# Mutating a minibinder against a TlpA family disulfide reductase

The target, a TlpA family protein disulfide reductase from Burkholderiales: MTLGNACGFGQHQPGRYDARRRGFHEQVLARCHRHRGGVFLLYRPAKIPGELVTEFSHGASGSQVMVGGRCLQERCLTIVVAPWCPACRRMKGTISALRQQVEADGRPVFLVIGMDKPEALQNYARQHSETVLLDMNRSFTKRANIRSVPYFAVTNHKGEIVEEMKGGYDDVREMRRRLGV

The starting 68-residue binder: MARFDYSDDEVRETAEYLYYERPELFPGFSGSFDEVVDIVRKGMRRGGSSISFEEFAEFIRREVRRRR

The two are predicted to dock like this:
């Protein structure tokens, strides 16, 4: 008999539970099933919501584009960095290499610069040779509830987070392994 | 998560950014720029490989207060 402890006890041991899932309320009251897997199937997965950001390439801000939401490929990788962030600055080369390798496999990668003043975002964007996305009004990071950087998330067709990392490694192979991309 | 050992150049670059772009982190501070670099170095050592601005700023402000 393992029914009661398996179903209810998880509320007091949050270590494996991803508290970063947003909008997580009505399905959180896990319905106790008589098997281990059923409890987790009742939770609403966290998502990276769709939001307009400003495309920046060739030294200039461009049009608005969508980041987040549905992923038309099997997996999309979203990366969030900020100009004030020492680890983000340190990992710039690793992030660029990660992006190149993941995109070469046909998976979209969105590199979002945010959490700072618009001028700072643009100045930091000029340090990148590839196209980046600017969260000029902070709407994306606010809606996605992203507060710590560097941040990495892999999403599925529905925009649901299937892998997530706060921080990273200065090693592209390790980053790919942990993110499943 | 890996913690980074930041070089002196990386610390100075971060300090220059914070001091000139985020001067609200250094209220009433009248010391030299070398002292700013030292404050920022200590703040960077307290941060992990992922940090929020609020956490980072609190480390910086704490170091500024200690030097008053």
């Amino acid at each position: 008999m393992t029914l009661g402890n398996a179903c209810g006890f998880g509320q007091h041991q949050p270590g494996r539970y991803d508290a970063r899932r947003r909008g997580f309320h009505e399905q959180v009251l896990a319905r106790c099933h008589r098997h281990r897997g059923g409890v987790f199937l009742l939770y609403r997965p966290a998502k990276i919501p769709g939001e307009l950001v400003t495309e920046f390439s060739h030294g200039a801000s461009g049009s608005q584009v969508m980041v987040g939401g549905r992923c038309l490929q099997e997996r999309c990788l979203t990366i969030v960095v900020a100009p004030w962030c020492p680890a983000c600055r340190r990992m710039k080369g690793t992030i660029s290499a990660l992006r190149q390798q993941v995109e070469a496999d046909g998976r979209p990668v969105f590199l979002v610069i945010g959490m700072d003043k618009p001028e700072a975002l643009q100045n930091y964007a000029r340090q990148h040779s590839e196209t980046v996305l600017l969260d000029m009004n902070r709407s994306f990071t606010k809606r996605a509830n992203i507060r710590s950087v560097p941040y990495f998330a892999v999403t599925n067709h529905k925009g649901e987070i299937v892998e997530e990392m706060k921080g990273g490694y200065d090693d592209v192979r390790e980053m790919r392994r942990r993110l499943g991309v | 998560m890996a913690r980074f050992d930041y070089s002196d150049d990386e610390v100075r670059e971060t300090a220059e950014y914070l001091y000139y772009e985020r001067p609200e982190l250094f209220p009433g501070f009248s010391g030299s720029f070398d002292e700013v670099v030292d404050i920022v170095r200590k703040g960077m050592r307290r941060g992990g490989s992922s940090i929020s601005f609020e956490e980072f700023a609190e480390f910086i402000r704490r170091e500024v207060r200690r030097r008053r």

The target site centres on Pro83, Trp84, Cys85, Pro86 and Ala87, where a loop enters a helix. Around this largely nonpolar patch lie charged Arg89, Arg90, Asp116 and Lys117, and segments 147–150 and 165–170. Residues numbered above 68 here are the target's; the rest are the binder's. All structures and binding effects are computed, not measured.

## Round 1: Y17E+I51W

Is Y17E+I51W a gain or a loss for binding?

A large predicted loss. Tyr17, in the binder's first helix, lies against target Pro83, Trp84 and Ala120 and hydrogen-bonds to Asp116, while loop residue Ile51 pairs backbones with Val149. Glutamate may repel Asp116, or tryptophan may crowd the site, but the variant cannot be placed reliably and neither mutation is isolated.

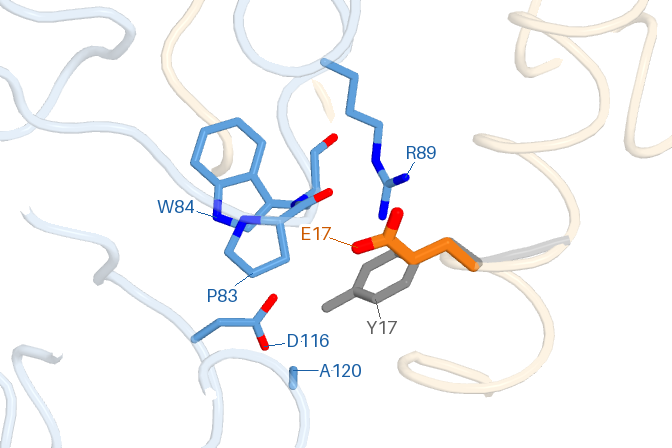
Y17E laid onto the earlier pose, with the old side chain gray, the new one orange, and target residues including Trp84 and Asp116 blue. Throughout, dashed lines are the polar contacts of just the one model drawn; some don't hold up in repeat predictions, and the text doesn't count them.

## Round 2: L18K

Could L18K boost binding?

No, predicted binding falls sharply. Leu18, in the first helix, grazes target Trp84, and the lysine variant finds no convincing docked position. A charge may be poorly tolerated beside that ring.

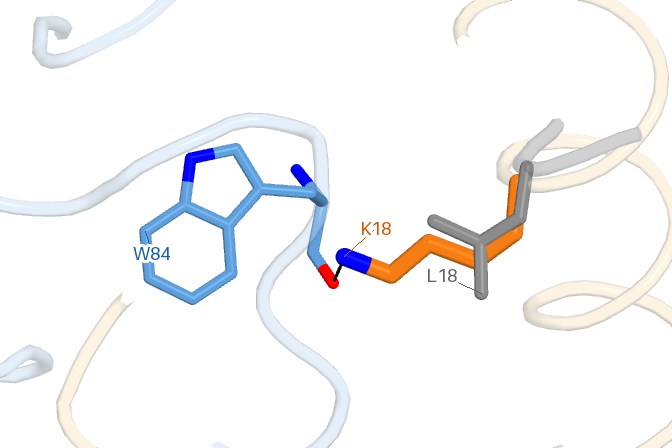
L18K with target Trp84.

## Round 3: E13Q

What is the expected effect of E13Q?

It is expected to diminish binding. Glu13, in the first helix, forms a salt bridge with target Arg89, whereas glutamine makes no lasting contact. Their sizes are similar, so the charge probably matters.

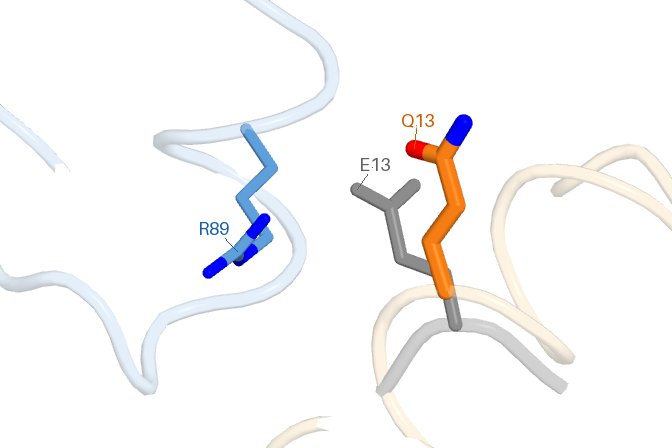
E13Q with target Arg89.

## Round 4: L18F

How would you characterise the outcome of L18F?

Essentially unchanged predicted binding, so it is not kept. Phenylalanine, like leucine, only brushes target Trp84. Binder Tyr6 and Ser49 gain contacts while Tyr17 loses Pro83, changes that may cancel.

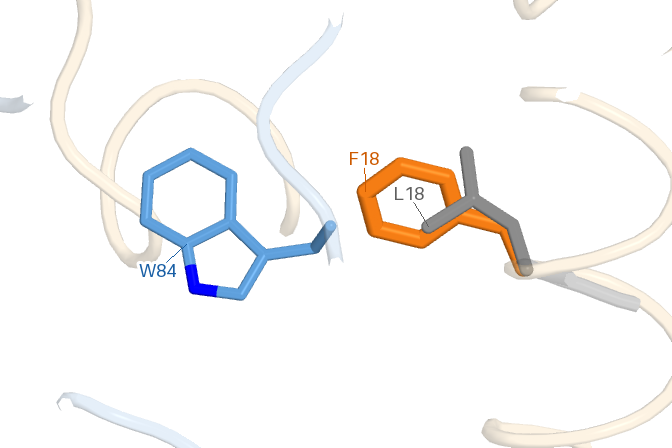
L18F with target Trp84.

## Round 5: F53I

Would switching to F53I improve the design?

No, it is a predicted setback. In the third helix, isoleucine keeps Phe53's contact with target Trp84 and adds Met115, while binder Ser50 loses Lys166. A flat ring may suit tryptophan better than a branched chain does.

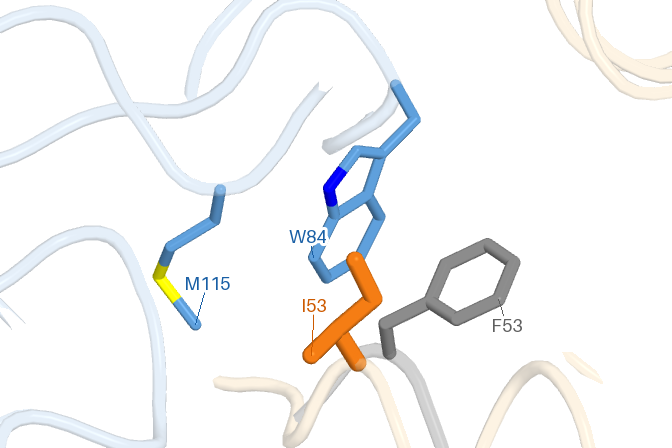
F53I with target Trp84 and Met115.

## Round 6: E21Q

Relative to the best design so far, would E21Q raise or lower binding?

Neither, by the prediction. The salt bridge from first-helix Glu21 to target Lys117 fades to a glancing contact, suggesting that this charge pair contributes little. Glu21 stays.

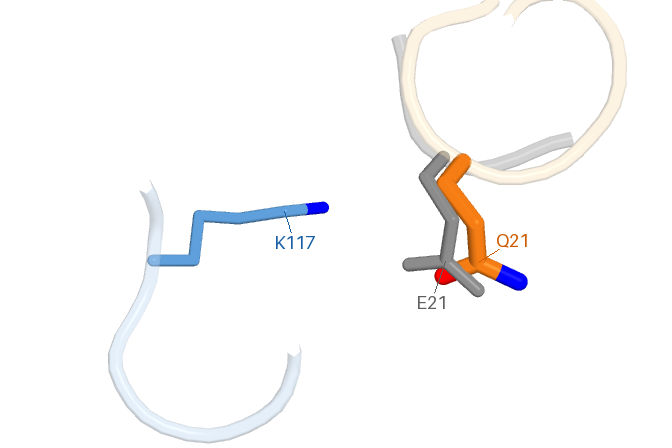
E21Q with target Lys117.

## Round 7: S50T

Is S50T a gain or a loss?

A computed loss. Loop residue Ser50 rests against target Lys166. Threonine keeps that contact, adds Gly167 and hydrogen-bonds to the Val149 backbone, so the contacts do not explain the result.

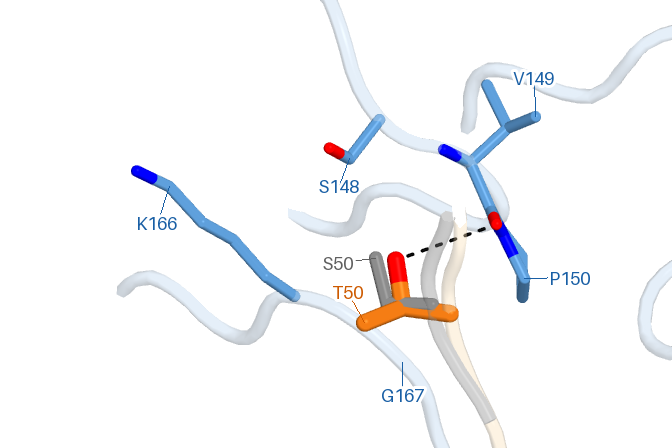
S50T with target Val149, Lys166 and Gly167.

## Round 8: Y6F+E13Q

Could Y6F+E13Q strengthen binding?

No, it is predicted to weaken it. Without its hydroxyl, loop residue 6 still meets target Pro86 and Ala87 but cannot hydrogen-bond to the Ala87 backbone. Gln13 gives up the Arg89 salt bridge, and binder Met1 loses Met165 and Tyr169. E13Q alone is already a setback, so Y6F's share is unclear.

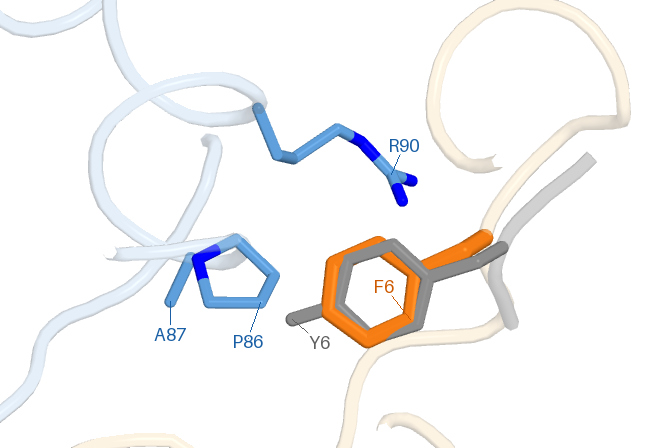
Y6F with target Pro86, Ala87 and Arg90.

## Round 9: S7D+I51Y

What effect should we expect from S7D+I51Y?

It is expected to enhance binding greatly, and both loop mutations carry forward. Tyr51 keeps isoleucine's backbone hydrogen bond with target Val149 and now lies across Trp84, Cys85, Pro86 and Ala87. Binder Ser49 gains Gly167 and Gly168 as Ser50 leaves Lys166. Asp7 skims Arg90, where serine had no stable contact. Covering the nonpolar patch is a plausible explanation, but neither mutation is tested alone.

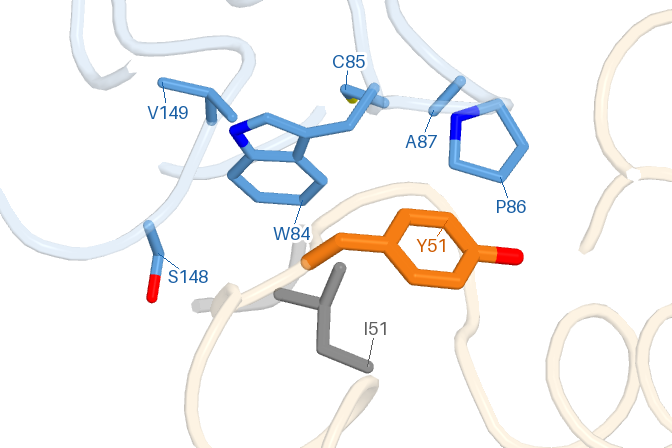
I51Y with target Trp84, Cys85, Pro86, Ala87 and Val149.

## Round 10: R22Y

How would you describe the outcome of R22Y?

Improved predicted binding, and Tyr22 joins the best design so far. This loop position trades a salt bridge with target Asp116 for a hydrogen bond and settles against Lys117; binder Ser50 also gains a hydrogen bond to Ser148. A neutral ring may be a better neighbour for lysine than positively charged arginine is.

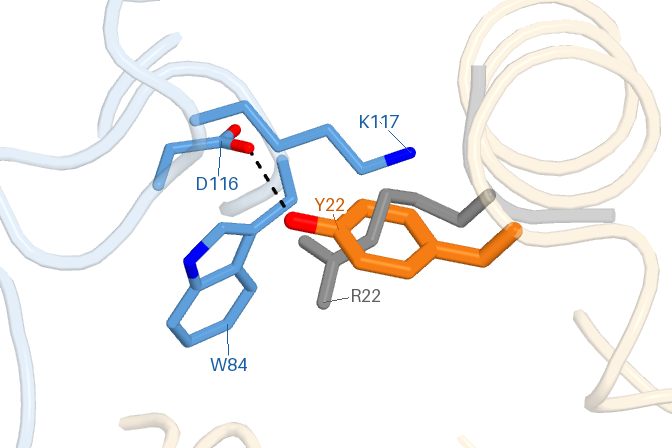
R22Y with target Trp84, Asp116 and Lys117.

## Round 11: E10M+Y22S

Would adopting E10M+Y22S improve on the best design so far?

No, it is a large predicted setback, with no trustworthy bound arrangement. Methionine cannot form first-helix Glu10's salt bridge with target Arg90, and serine is probably too short to replace Tyr22 against Asp116 and Lys117. Either could be responsible.

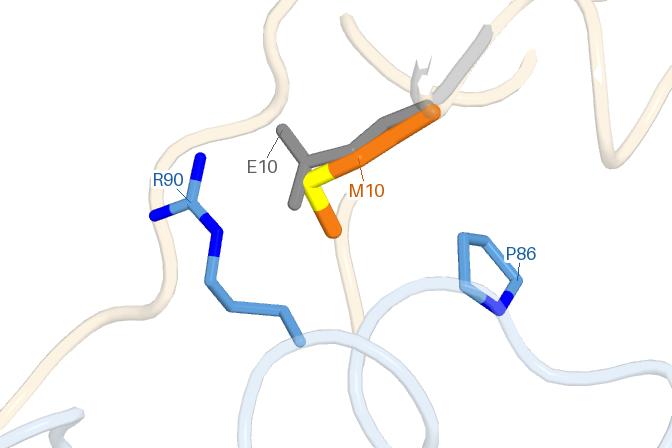
E10M laid onto the earlier pose, with target Pro86 and Arg90.

## Round 12: Y17W

Would Y17W raise or lower binding?

Lower it steeply, in the model, leaving the binder's placement uncertain. Tyr17 fits against target Pro83 and Trp84 while hydrogen-bonding to Asp116. Tryptophan is bulkier and lacks the hydroxyl, so it probably cannot do both jobs.

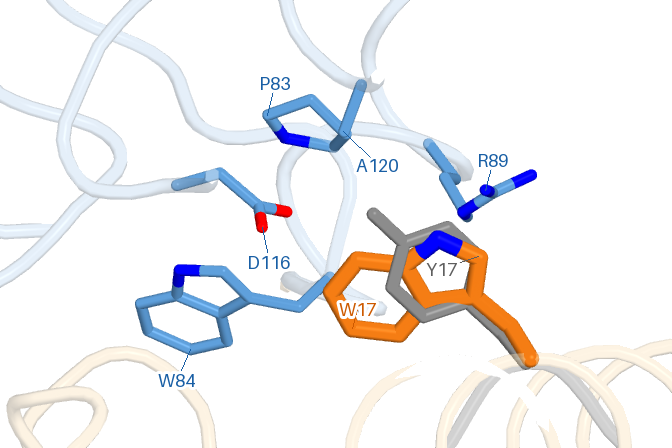
Y17W laid onto the earlier pose, with target Pro83, Trp84 and Asp116.

## Round 13: E10I

Does E10I amount to a gain or a loss?

A large modelled loss. Isoleucine leans on target Arg89, but the Arg90 salt bridge disappears. Binder Tyr6 also loses its hydrogen bond to Ala87, and Ala2 and Phe4 leave Tyr169, suggesting that Glu10 helps seat the N-terminal loop.

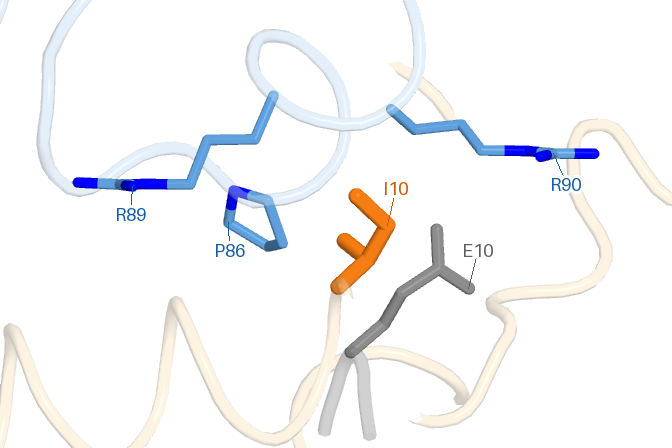
E10I with target Pro86, Arg89 and Arg90.

## Round 14: E10V

Could E10V boost binding?

No, computed binding drops sharply. Valine only skirts target Pro86, Arg89 and Arg90, and both the salt bridge and Tyr6's hydrogen bond are lost again. A smaller nonpolar side chain seems no remedy.

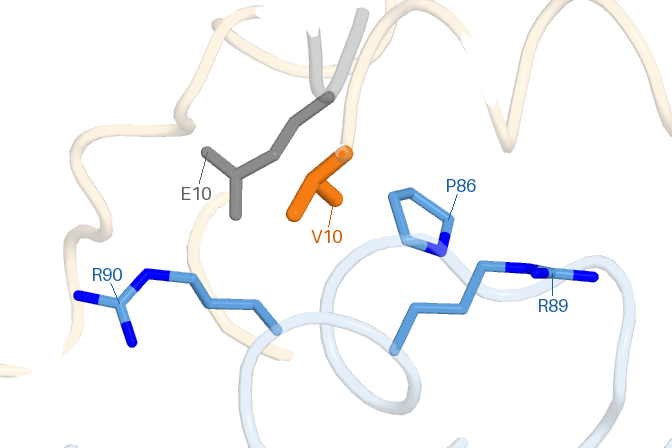
E10V with target Pro86, Arg89 and Arg90.

## Round 15: E54Q

What is E54Q expected to do?

It is expected to have little effect, and is not kept. Third-helix Glu54, initially salt-bridged to target Arg147, hardly reaches it by now. Glutamine makes no persistent contact, but there is apparently little to lose.

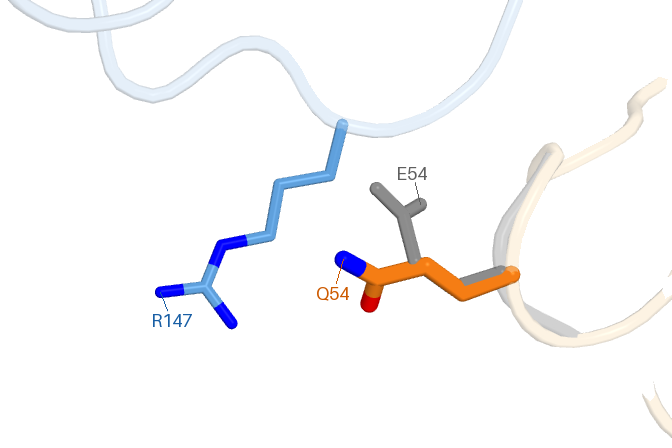
E54Q with target Arg147.

## Round 16: L18F

How would you characterise L18F on the best design so far?

Improved predicted binding, so Phe18 carries forward. Its ring now sits against target Trp84, which leucine only grazes, although binder Phe56 loses its own Trp84 contact. The same mutation is neutral in round 4, so the mutations kept since then presumably help the rings meet.

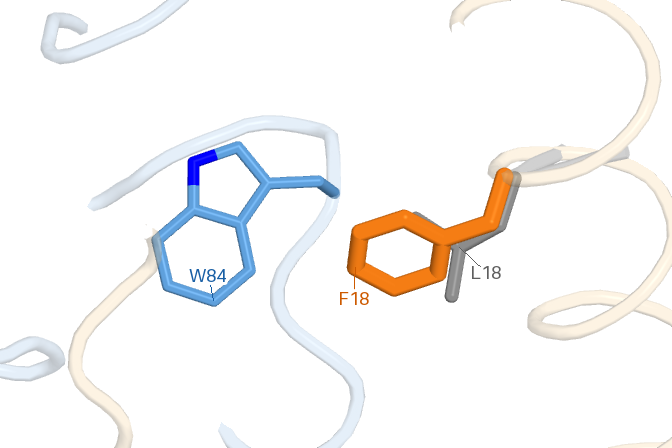
L18F with target Trp84.

## Round 17: E10Q

Would moving to E10Q improve the design?

No, it is a major predicted setback. Glutamine still touches target Arg90 but forms no salt bridge, and binder Ser50 loses its hydrogen bond to Ser148. With shape nearly preserved, missing charge is the likeliest cause, consistent with every replacement tried here.

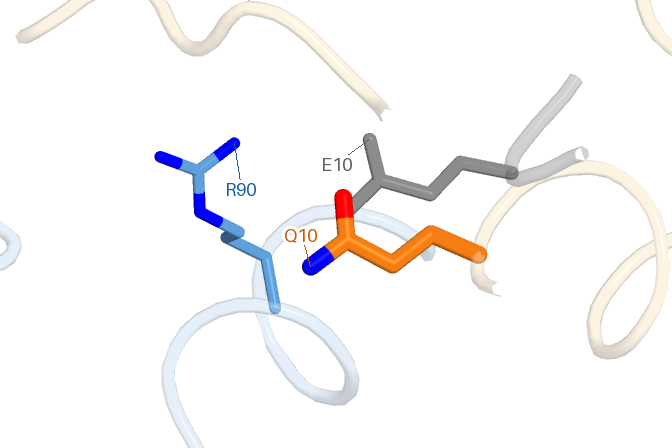
E10Q with target Arg90.

## Round 18: S52A

Would S52A raise or lower binding?

Neither; modelled binding stays about level, and Ser52 remains. This loop serine lightly brushes target Trp84, Arg147 and Ser148, while alanine rests on Ser148. The hydroxyl appears dispensable.

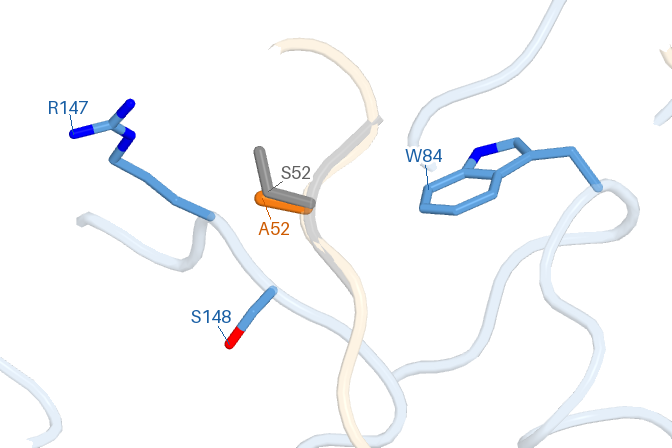
S52A with target Trp84, Arg147 and Ser148.

## S7D+L18F+R22Y+I51Y

The best design overall, with a confidently modelled interface and far better predicted binding than the start: MARFDYDDDEVRETAEYFYYEYPELFPGFSGSFDEVVDIVRKGMRRGGSSYSFEEFAEFIRREVRRRR

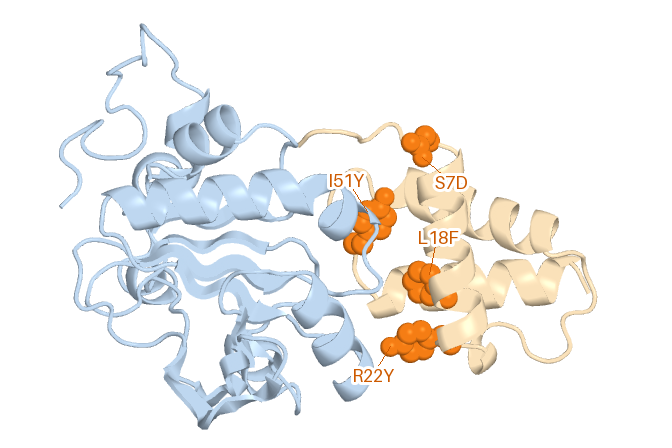
The final complex, with the target pale blue, the binder pale orange and the side chains of S7D+L18F+R22Y+I51Y as orange spheres.

## What this target wants

The predictions favor aromatic rings around the target's Trp84 patch: binder Tyr17, Phe53, Tyr51 (tested only with Asp7) and, in the later background, Phe18. They favor glutamate at position 10 facing Arg90 and, less strongly, at 13 facing Arg89. Tyrosines at 17 and 22 combine ring contacts with hydrogen bonds to Asp116. The binder's N-terminal loop also covers target Ala87, Arg90 and Tyr169, though it is largely untested.

The predictions disfavor removing the charge at 10 or 13, and placing tryptophan at 17, lysine at 18, threonine at 50 or isoleucine at 53. Positions 21, 52 and 54 tolerate the mild mutations tried, so the charge pairs most worth preserving appear to be those with target Arg89 and Arg90.